The site on this target, a PEP-utilizing enzyme from Bacillota, posed a problem of mixed chemistry. Its helices presented aliphatic side chains and proline rings alongside a threonine, a histidine and a glutamate, so a binder had to cover nonpolar surface while accommodating groups that are costly to strip of water.

Target sequence: MPLTGQGRRNGRILTRPEDGDQLQPGEILVTSTTNIGWTPLFPKAAAIVTDVGAPLSHAAIVARELGIPVVVGCGDATAKLVTGDRIVVDGGQGTVRILEKIRESEDQTES

The starting binder, a 113-residue nanobody: DVQLVESGGGLVQPGGSLRLSCAASESISSYKLLAWYRQGPGEQRELVAVILSKGLQDYADSVKGRFTISRDNAKNMVYLLMSNLRPEDTAVYYCNRIRGEPWGQGTQVTVSS

This is the structural model for those sequences.
């Protein structure tokens, strides 16, 4: 599995797969749960984070098939993160770390 | 310049079966994701099935248990086997690898008694 998922990436919080065109290549997709409608977005993401899920959830299974880092079952990732936060996902350890909140750096509020 | 051409549609009675085909103009073995979509009259196009490069399949709830997606990399084909068809499955069906590629002409499936 990729251990390089420790690069600094912007999180993208989406609540609906219909908003998937907002996900920029290389961002980390953060959502509550996923289903087939989300699957087309996964190849674009650098990593996947979900609030809900177990090791055999849709998100975990699809991400594993595609070889991208995933952390499921975070509980409140969508409540604690906002789009533009810089985060690091470690799929091997199952951790998500916030490196920088968007409000802390004026240079990093540039999109 | 990948071309995906759908075929195999037709008129079928409720409860019937039909197999759709999607022929690719180049090797599909490197495609990470292939999918079937459908669009009914006056409706938005909806995703019905996906198949990933290593064989994982997933389906919309409305077709789960009735449709089976498959791929044959040697023949550069993607298939959708549709069983126990219902009138609400009536639509134009499209095959696509997604990522911003143009849609093909599709193939019409009509389920009518």
């Amino acid at each position: 599995m990729p251990l390089t998922g420790q690069g600094r990436r912007n999180g993208r919080i989406l609540t609906r797969p219909e908003d998937g065109d907002q996900l920029q290549p290389g961002e980390i997709l953060v959502t509550s749960t996923t289903n087939i409608g989300w699957t087309p977005l996964f190849p674009k993401a650098a990593a996947i984070v979900t609030d809900v899920g177990a090791p055999l959830s849709h998100a975990a299974i699809v991400a594993r098939e595609l070889g991208i880092p995933v952390v499921v079952g975070c509980g409140d990732a969508t409540a604690k993160l906002v789009t533009g936060d810089r985060i690091v996902v470690d799929g091997g350890q199952g951790t998500v770390r916030i490196l920088e909140k968007i409000r802390e750096s004026e240079d990093q509020t540039e999109s | 310049d990948v071309q995906l051409v759908e075929s195999g549609g037709g008129l079928v009675q409720p409860g019937g079966s039909l197999r759709l085909s999607c022929a690719a103009s180049e090797s599909i073995s490197s495609y990470k994701l292939l999918a079937w979509y459908r669009q009914g009259p006056g409706e938005q196009r909806e995703l019905v099935a996906v198949i990933l490069s290593k064989g994982l399949q997933d389906y919309a709830d409305s077709v789960k248990g009735r449709f089976t997606i498959s791929r044959d990399n040697a023949k550069n084909m993607v298939y959708l086997l549709m069983s126990n068809l219902r009138p609400e499955d009536t639509a134009v069906y499209y095959c696509n690898r997604i990522r911003g590629e143009p849609w093909g002409q599709g193939t019409q499936v009509t389920v009518s008694s």

All structures and binding changes described here were computational predictions, not experimental observations. Residues are numbered sequentially along each chain, not by an antibody scheme.

In the starting model, the binder's Leu33 in CDR1 rested on target Thr39, and framework Leu47 on target Ile36 and Pro40. In CDR2, Val50 and Asp58 also met target Ile36, with Asp58 hydrogen-bonding to target His58. The binder's Leu52, Lys54, Gly55 and Leu56 gathered around target Glu65. Each trial made replacements in the template, meaning the best design up to that point, and was compared with it.

## Trial 1: positions 33, 56 and 59

The replacements were Leu33→Pro, Leu56→Lys and Tyr59→Leu, and predicted binding worsened. In the template, Leu33 had touched target Thr39, Leu56 had covered target Ile61, Val62 and Glu65, and Tyr59 had grazed target Ile36. The variant could not be placed reliably, so its contacts were unknown. Proline may have strained the backbone, or lysine may have suited the partly nonpolar patch poorly. The template was kept.

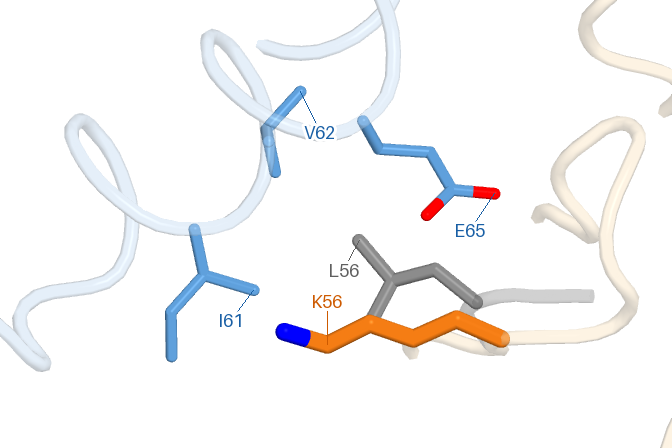
Leu56→Lys is overlaid on the template's pose near target Ile61, Val62 and Glu65, with the old side chain gray, the new one orange and target residues blue. Throughout, dashed lines are the polar contacts of just the one model drawn; the description keeps to bonds found in a majority of the models.

## Trial 2: positions 33 and 52

Where Leu33→Gln and Leu52→Ser were made, predicted affinity fell steeply. Leu33 had lain against target Thr39, and Leu52 against target Glu65 and Leu66. No dependable binding arrangement emerged for the variant. Exchanging leucines for polar residues plausibly removed useful hydrophobic surface, though the cost of each could not be separated. Neither was retained.

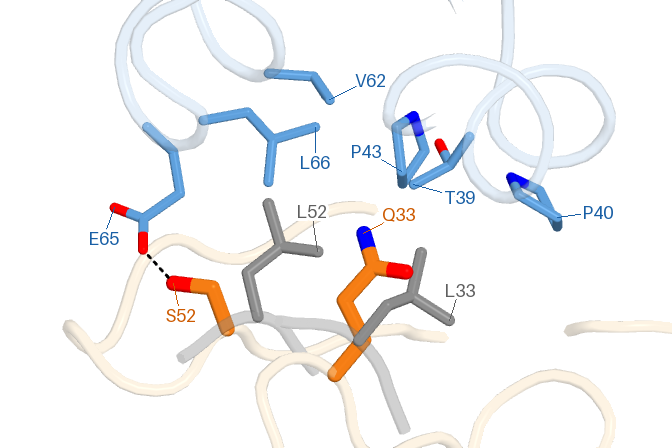
Leu52→Ser and Leu33→Gln are shown with target Thr39, Pro40, Pro43, Val62, Glu65 and Leu66.

## Trial 3: position 33

The Leu33→Met variant outperformed the template in predicted binding. Leucine had reached only target Thr39, whereas methionine kept that contact and extended to target Pro43 and Leu66. The binder's Asp58 also gained a hydrogen bond to target Thr39. A longer, unbranched side chain probably threaded toward nonpolar surface that leucine could not reach. This variant became the template.

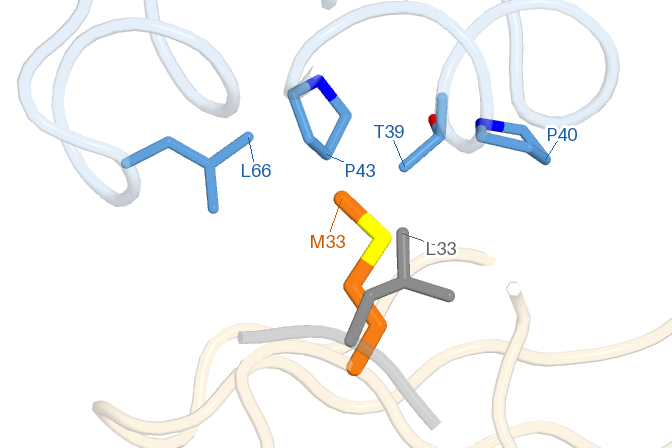
Leu33→Met is shown beside target Thr39, Pro40, Pro43 and Leu66.

## Trial 4: positions 33 and 54

Against the template, the variant with Met33→Phe and Lys54→Asn lost heavily on computed affinity. Met33 had spanned target Thr39, Pro43 and Leu66, while Lys54 had leaned on target Glu65 and made a backbone hydrogen bond to it. The variant's position on the target was uncertain. A rigid ring may not have fitted where methionine could bend, but the asparagine could also have contributed. Both were dropped.

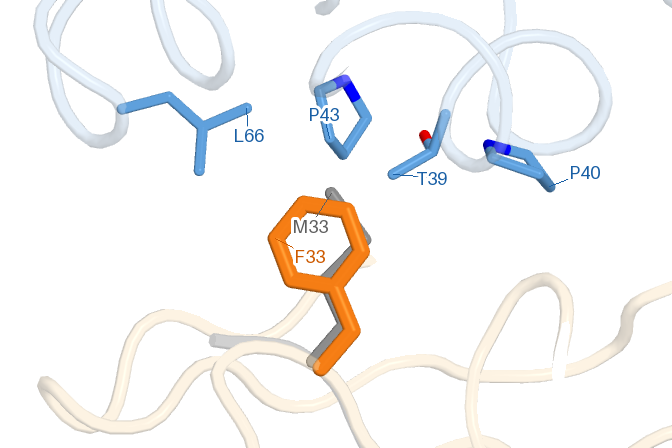
Met33→Phe appears with target Thr39, Pro40, Pro43 and Leu66.

## Trial 5: positions 55 and 58

With Gly55→Lys and Asp58→Tyr built in, the binder was predicted to be a much looser partner. Gly55 had hydrogen-bonded through its backbone to target Glu65. Asp58 had touched target Ile36 and hydrogen-bonded to target Thr39 and His58. The model gave no trustworthy complex, so crowding by these larger side chains remained a conjecture. The template stood.

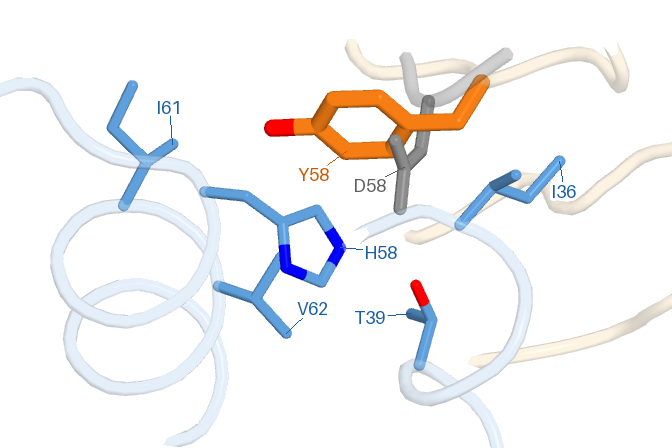
Asp58→Tyr is drawn among target Ile36, Thr39, His58, Ile61 and Val62.

## Trial 6: position 55

In terms of predicted binding, Gly55→Arg alone made the binder far inferior to the template, and it was discarded. Glycine's backbone had bonded to target Glu65, and arginine might in principle have paired with that carboxylate, yet no convincing placement was found. Glycine permits backbone angles and close approaches that other residues resist, and this part of CDR2 may have depended on that freedom.

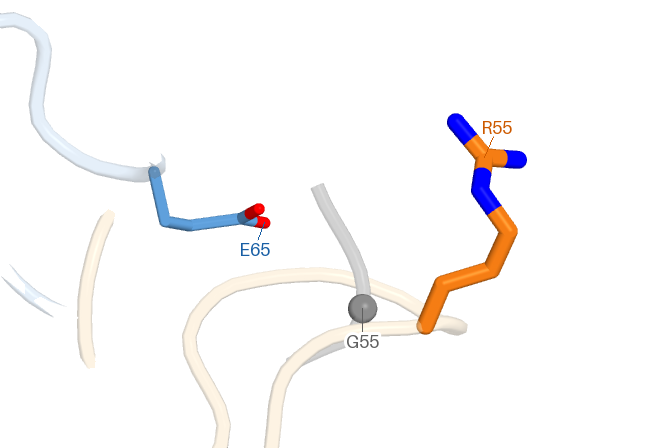
Gly55→Arg is overlaid on the template's pose beside target Glu65.

## Trial 7: position 58

The replacement here was Asp58→Phe, and modelled binding worsened greatly. Phenylalanine kept the contact with target Ile36 and pressed against target His58 and Val62, but aspartate's hydrogen bonds to target Thr39 and His58 were gone. The binder's Leu56 also lost its hold on target Val62. The ring seemed to sacrifice polar interactions while displacing a neighbour, and it was not kept.

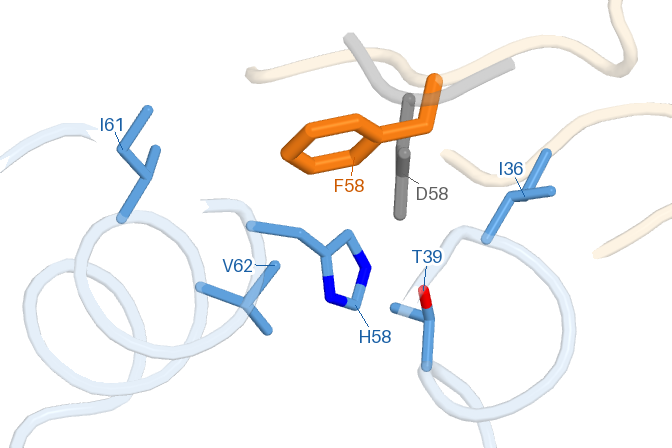
Asp58→Phe is shown with target Ile36, Thr39, His58, Ile61 and Val62.

## Trial 8: positions 52, 58 and 99

Where Leu52→Phe, Asp58→Ile and Arg99→Asn were made together, predicted affinity climbed. Phe52 kept leucine's contacts with target Glu65 and Leu66 and added target Val62. Ile58 gave up aspartate's hydrogen bonds and settled against target Ile36 and Val62. In CDR3, Arg99 had rested on target Lys44, whereas Asn99 hydrogen-bonded to the backbone of target Pro40.

Elsewhere, binder Met33 left target Thr39, and binder Lys54 and Gly55 lost their backbone hydrogen bonds to target Glu65. Better coverage of target Val62 and removal of a positive charge beside target Lys44 may have outweighed these losses, though no single replacement could be credited. All three entered the template.

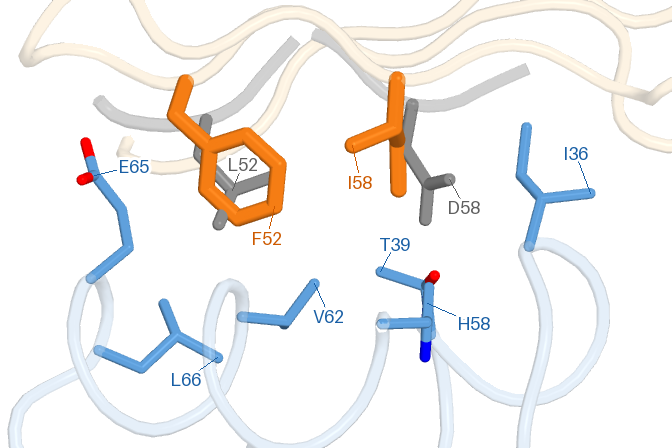
Asp58→Ile and Leu52→Phe appear with target Ile36, Thr39, His58, Val62, Glu65 and Leu66.

## Trial 9: positions 33 and 55

The variant with Met33→Arg and Gly55→Ile badly underperformed the template in computed binding. Met33 had lain on target Pro43 and Leu66, while Gly55 now only brushed target Glu65. The new contacts could not be established. A charge facing nonpolar surface and a branched residue in place of glycine were both plausible liabilities, and neither went forward.

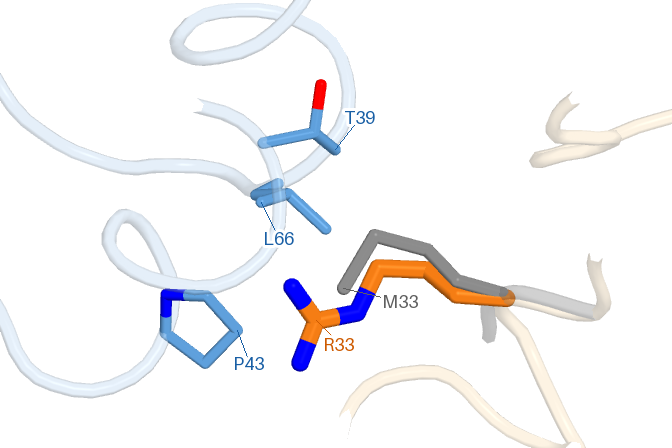
Met33→Arg is overlaid on the template's pose near target Thr39, Pro43 and Leu66.

## Trial 10: positions 50, 58 and 99

Against the template, the variant with Val50→Thr, Ile58→Leu and Asn99→Ile lost by a wide margin on predicted affinity. Position 50 switched from target Ile36 to Thr39, and position 58 kept target Ile36 but lost Val62. Ile99 exchanged the hydrogen bond for packing against target Pro40, Leu41 and Lys44.

The effects spread: binder Met33 and Tyr37 gained target Pro40 and binder Phe52 gained target Thr39, while Met33 lost target Leu66 and binder Ile98 lost target Pro40. The interface had apparently shifted, and its new contacts did not repay the old. The variant was set aside.

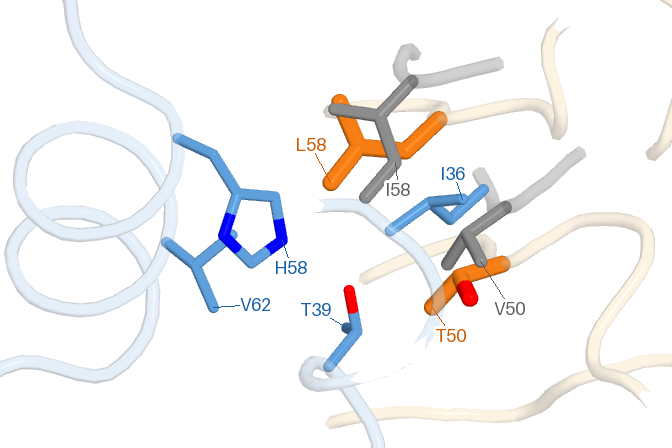
Ile58→Leu and Val50→Thr are drawn with target Ile36, Thr39, His58 and Val62.

## Trial 11: positions 31 and 56

Once Tyr31→Ile and Leu56→Thr were introduced, the target was predicted to find the binder a tighter partner. Position 31 had no persistent target contact before or after. Leu56 had rested on target Ile61 and Glu65, whereas Thr56 both touched Glu65 and hydrogen-bonded to it. Binder Ile58 gained target His58, and binder Lys54 eased away from target Glu65.

A hydroxyl probably suited the carboxylate better than a hydrocarbon did, although an indirect effect of Ile31 could not be excluded. Both replacements joined the template.

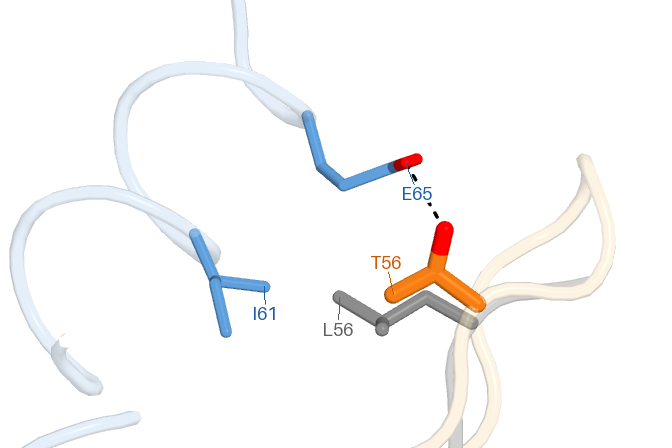
Leu56→Thr is shown beside target Ile61 and Glu65.

## Trial 12: positions 33 and 50

For modelled binding, Met33→Thr with Val50→Leu left the binder far inferior to the template. Methionine had reached target Pro43 and Leu66, but threonine scarcely met Leu66. Leu50 retained target Ile36 and added Thr39. Lost reach at position 33 was a likely cause, possibly compounded by extra bulk at position 50. The template was unchanged.

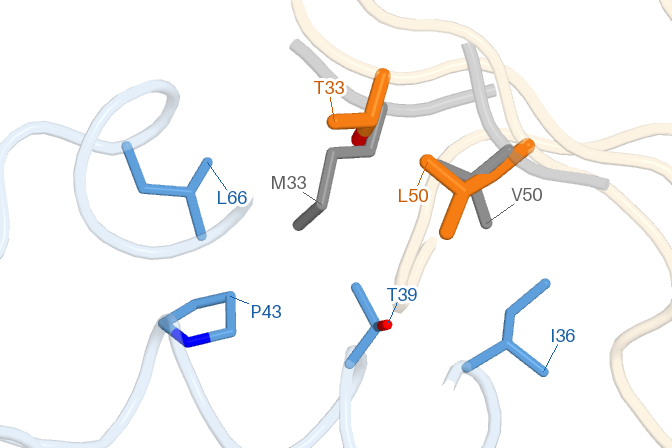
Val50→Leu and Met33→Thr appear with target Ile36, Thr39, Pro43 and Leu66.

## Trial 13: position 57

This trial concerned Gln57→Thr, and predicted binding held about level. Although its CDR2 neighbours met the target, neither residue at position 57 did so consistently, which probably explained the tolerance. Gln57 stayed.

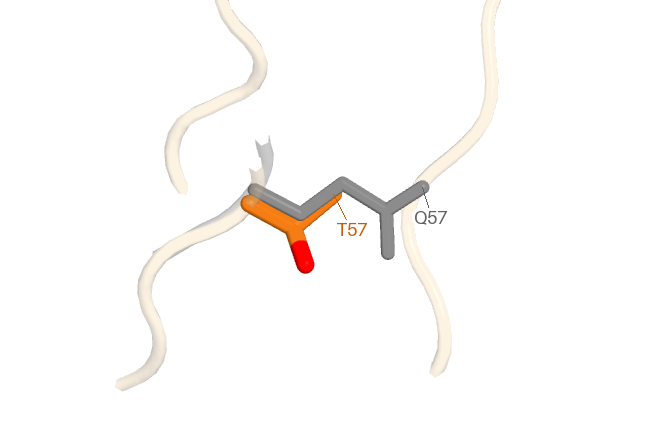
Gln57→Thr is shown with no target residue close enough to draw.

## Trial 14: positions 54 and 59

Where Lys54→Arg and Tyr59→Ser were made, computed affinity was essentially preserved. Before and after, position 54 only skimmed target Glu65 and position 59 only skimmed target Ile36. Binder Ile58 lost contact with target His58 at no evident net cost. Both replaced positions appeared peripheral, and the template was kept.

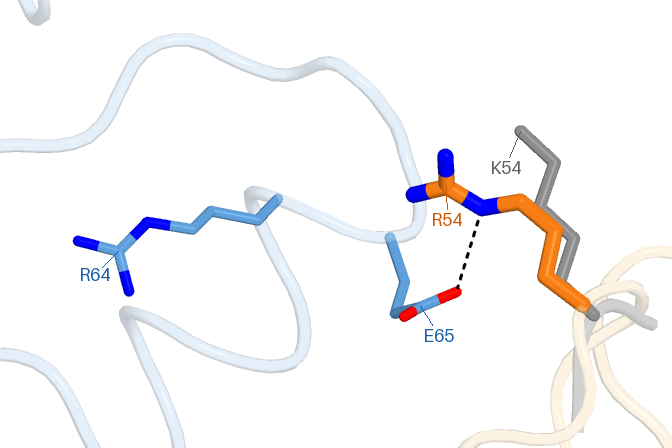
Lys54→Arg is drawn near target Arg64 and Glu65.

## Trial 15: position 29

The Ser29→Ala variant paralleled the template in predicted binding. This CDR1 position had no stable contact with the target in either form, so removing its hydroxyl presumably took nothing from the interface. Ser29 remained.

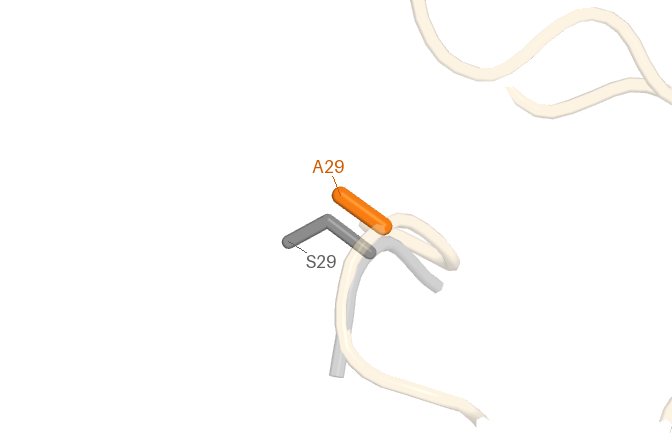
Ser29→Ala appears without target residues, none being near enough to draw.

## Trial 16: position 101

Against the template, the Glu101→Ser variant roughly tied on modelled affinity. Neither side chain at this CDR3 position engaged the target steadily, and the negative charge seemed to matter little. The replacement was not adopted.

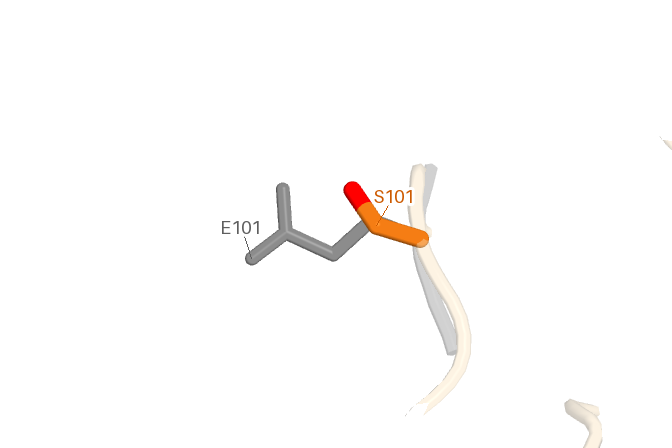
Glu101→Ser is shown with no target residue within drawing range.

## Trial 17: positions 54 and 98

With Lys54→His and Ile98→Leu engineered in, the binder was expected to be a looser partner. Histidine, like lysine, made only glancing contact with target Glu65. Leu98 kept isoleucine's contact with target Pro40 and added Thr39, but binder Met33 lost target Pro43. The altered branching may have disturbed methionine's fit, although it was not tested alone. Both replacements were dropped.

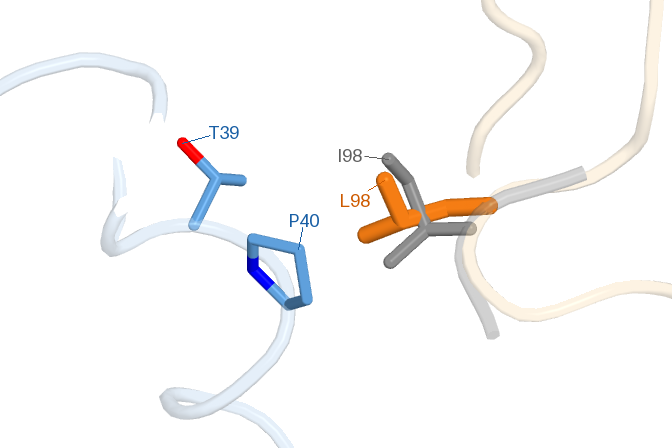
Ile98→Leu is drawn beside target Thr39 and Pro40.

## Trial 18: positions 54, 56 and 58

In terms of predicted binding, Lys54→Ser, Thr56→Val and Ile58→Glu put the binder on par with the template. Val56 still touched target Glu65 but could not hydrogen-bond to it, while Ser54 formed such a bond where lysine had barely made contact. Ile58 had lain against target Ile36, His58 and Ile61. Glu58 instead met target Ile36 and Thr39 and hydrogen-bonded to Thr39 and His58, much as aspartate once had. Gains and losses may have cancelled, and the template stood.

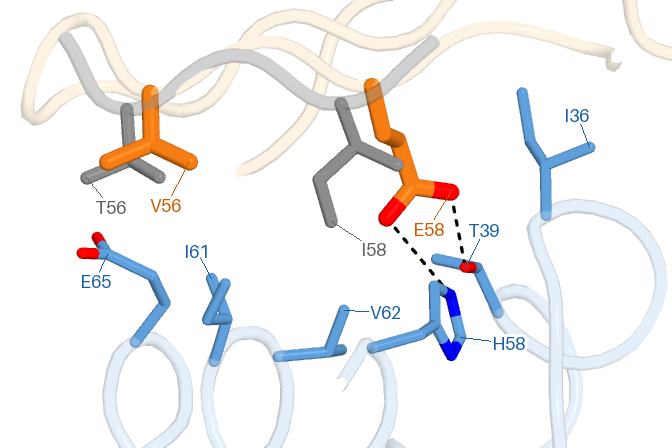
Ile58→Glu and Thr56→Val appear with target Ile36, Thr39, His58, Ile61, Val62 and Glu65.

## The resulting design

The best design overall came from trial 11. It carried Tyr31→Ile, Leu33→Met, Leu52→Phe, Leu56→Thr, Asp58→Ile and Arg99→Asn, and was predicted to bind far better than the starting nanobody, with a confidently modelled interface.

Final sequence: DVQLVESGGGLVQPGGSLRLSCAASESISSIKMLAWYRQGPGEQRELVAVIFSKGTQIYADSVKGRFTISRDNAKNMVYLLMSNLRPEDTAVYYCNRINGEPWGQGTQVTVSS

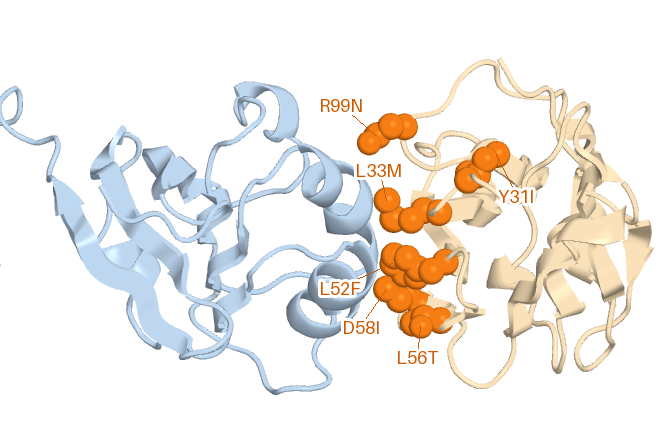
The whole final complex is shown with the target pale blue, the binder pale orange and the side chains that differ from the start as orange spheres.

## What the predictions favored

The predictions favored closely fitted hydrophobic side chains over the target's helices. At binder position 33, long, flexible methionine reached target Pro43 and Leu66, and it was the only replacement to give a predicted gain when tested alone. Phe52 covered target Val62, Glu65 and Leu66. The original aliphatic residues Leu47, Val50 and Ile98 covered the patch formed by target Ile36 and Pro40.

Small polar residues were favored where they had partners, with Thr56 bonding to target Glu65 and Asn99 to the backbone of target Pro40, though each arrived with other replacements. Binder position 58 appeared to admit either isoleucine for packing or a carboxylate for hydrogen bonds to target Thr39 and His58. Positions 29, 57 and 101 tolerated the single replacements tried, as did 54 and 59 in some combinations.

The predictions argued against aromatic rings at binder position 58 and against replacing Gly55, even with a positive charge near target Glu65. Less certainly, because the evidence came from combined replacements, they also disfavored short, rigid, polar or charged residues at position 33 and changes to Val50 or Ile98.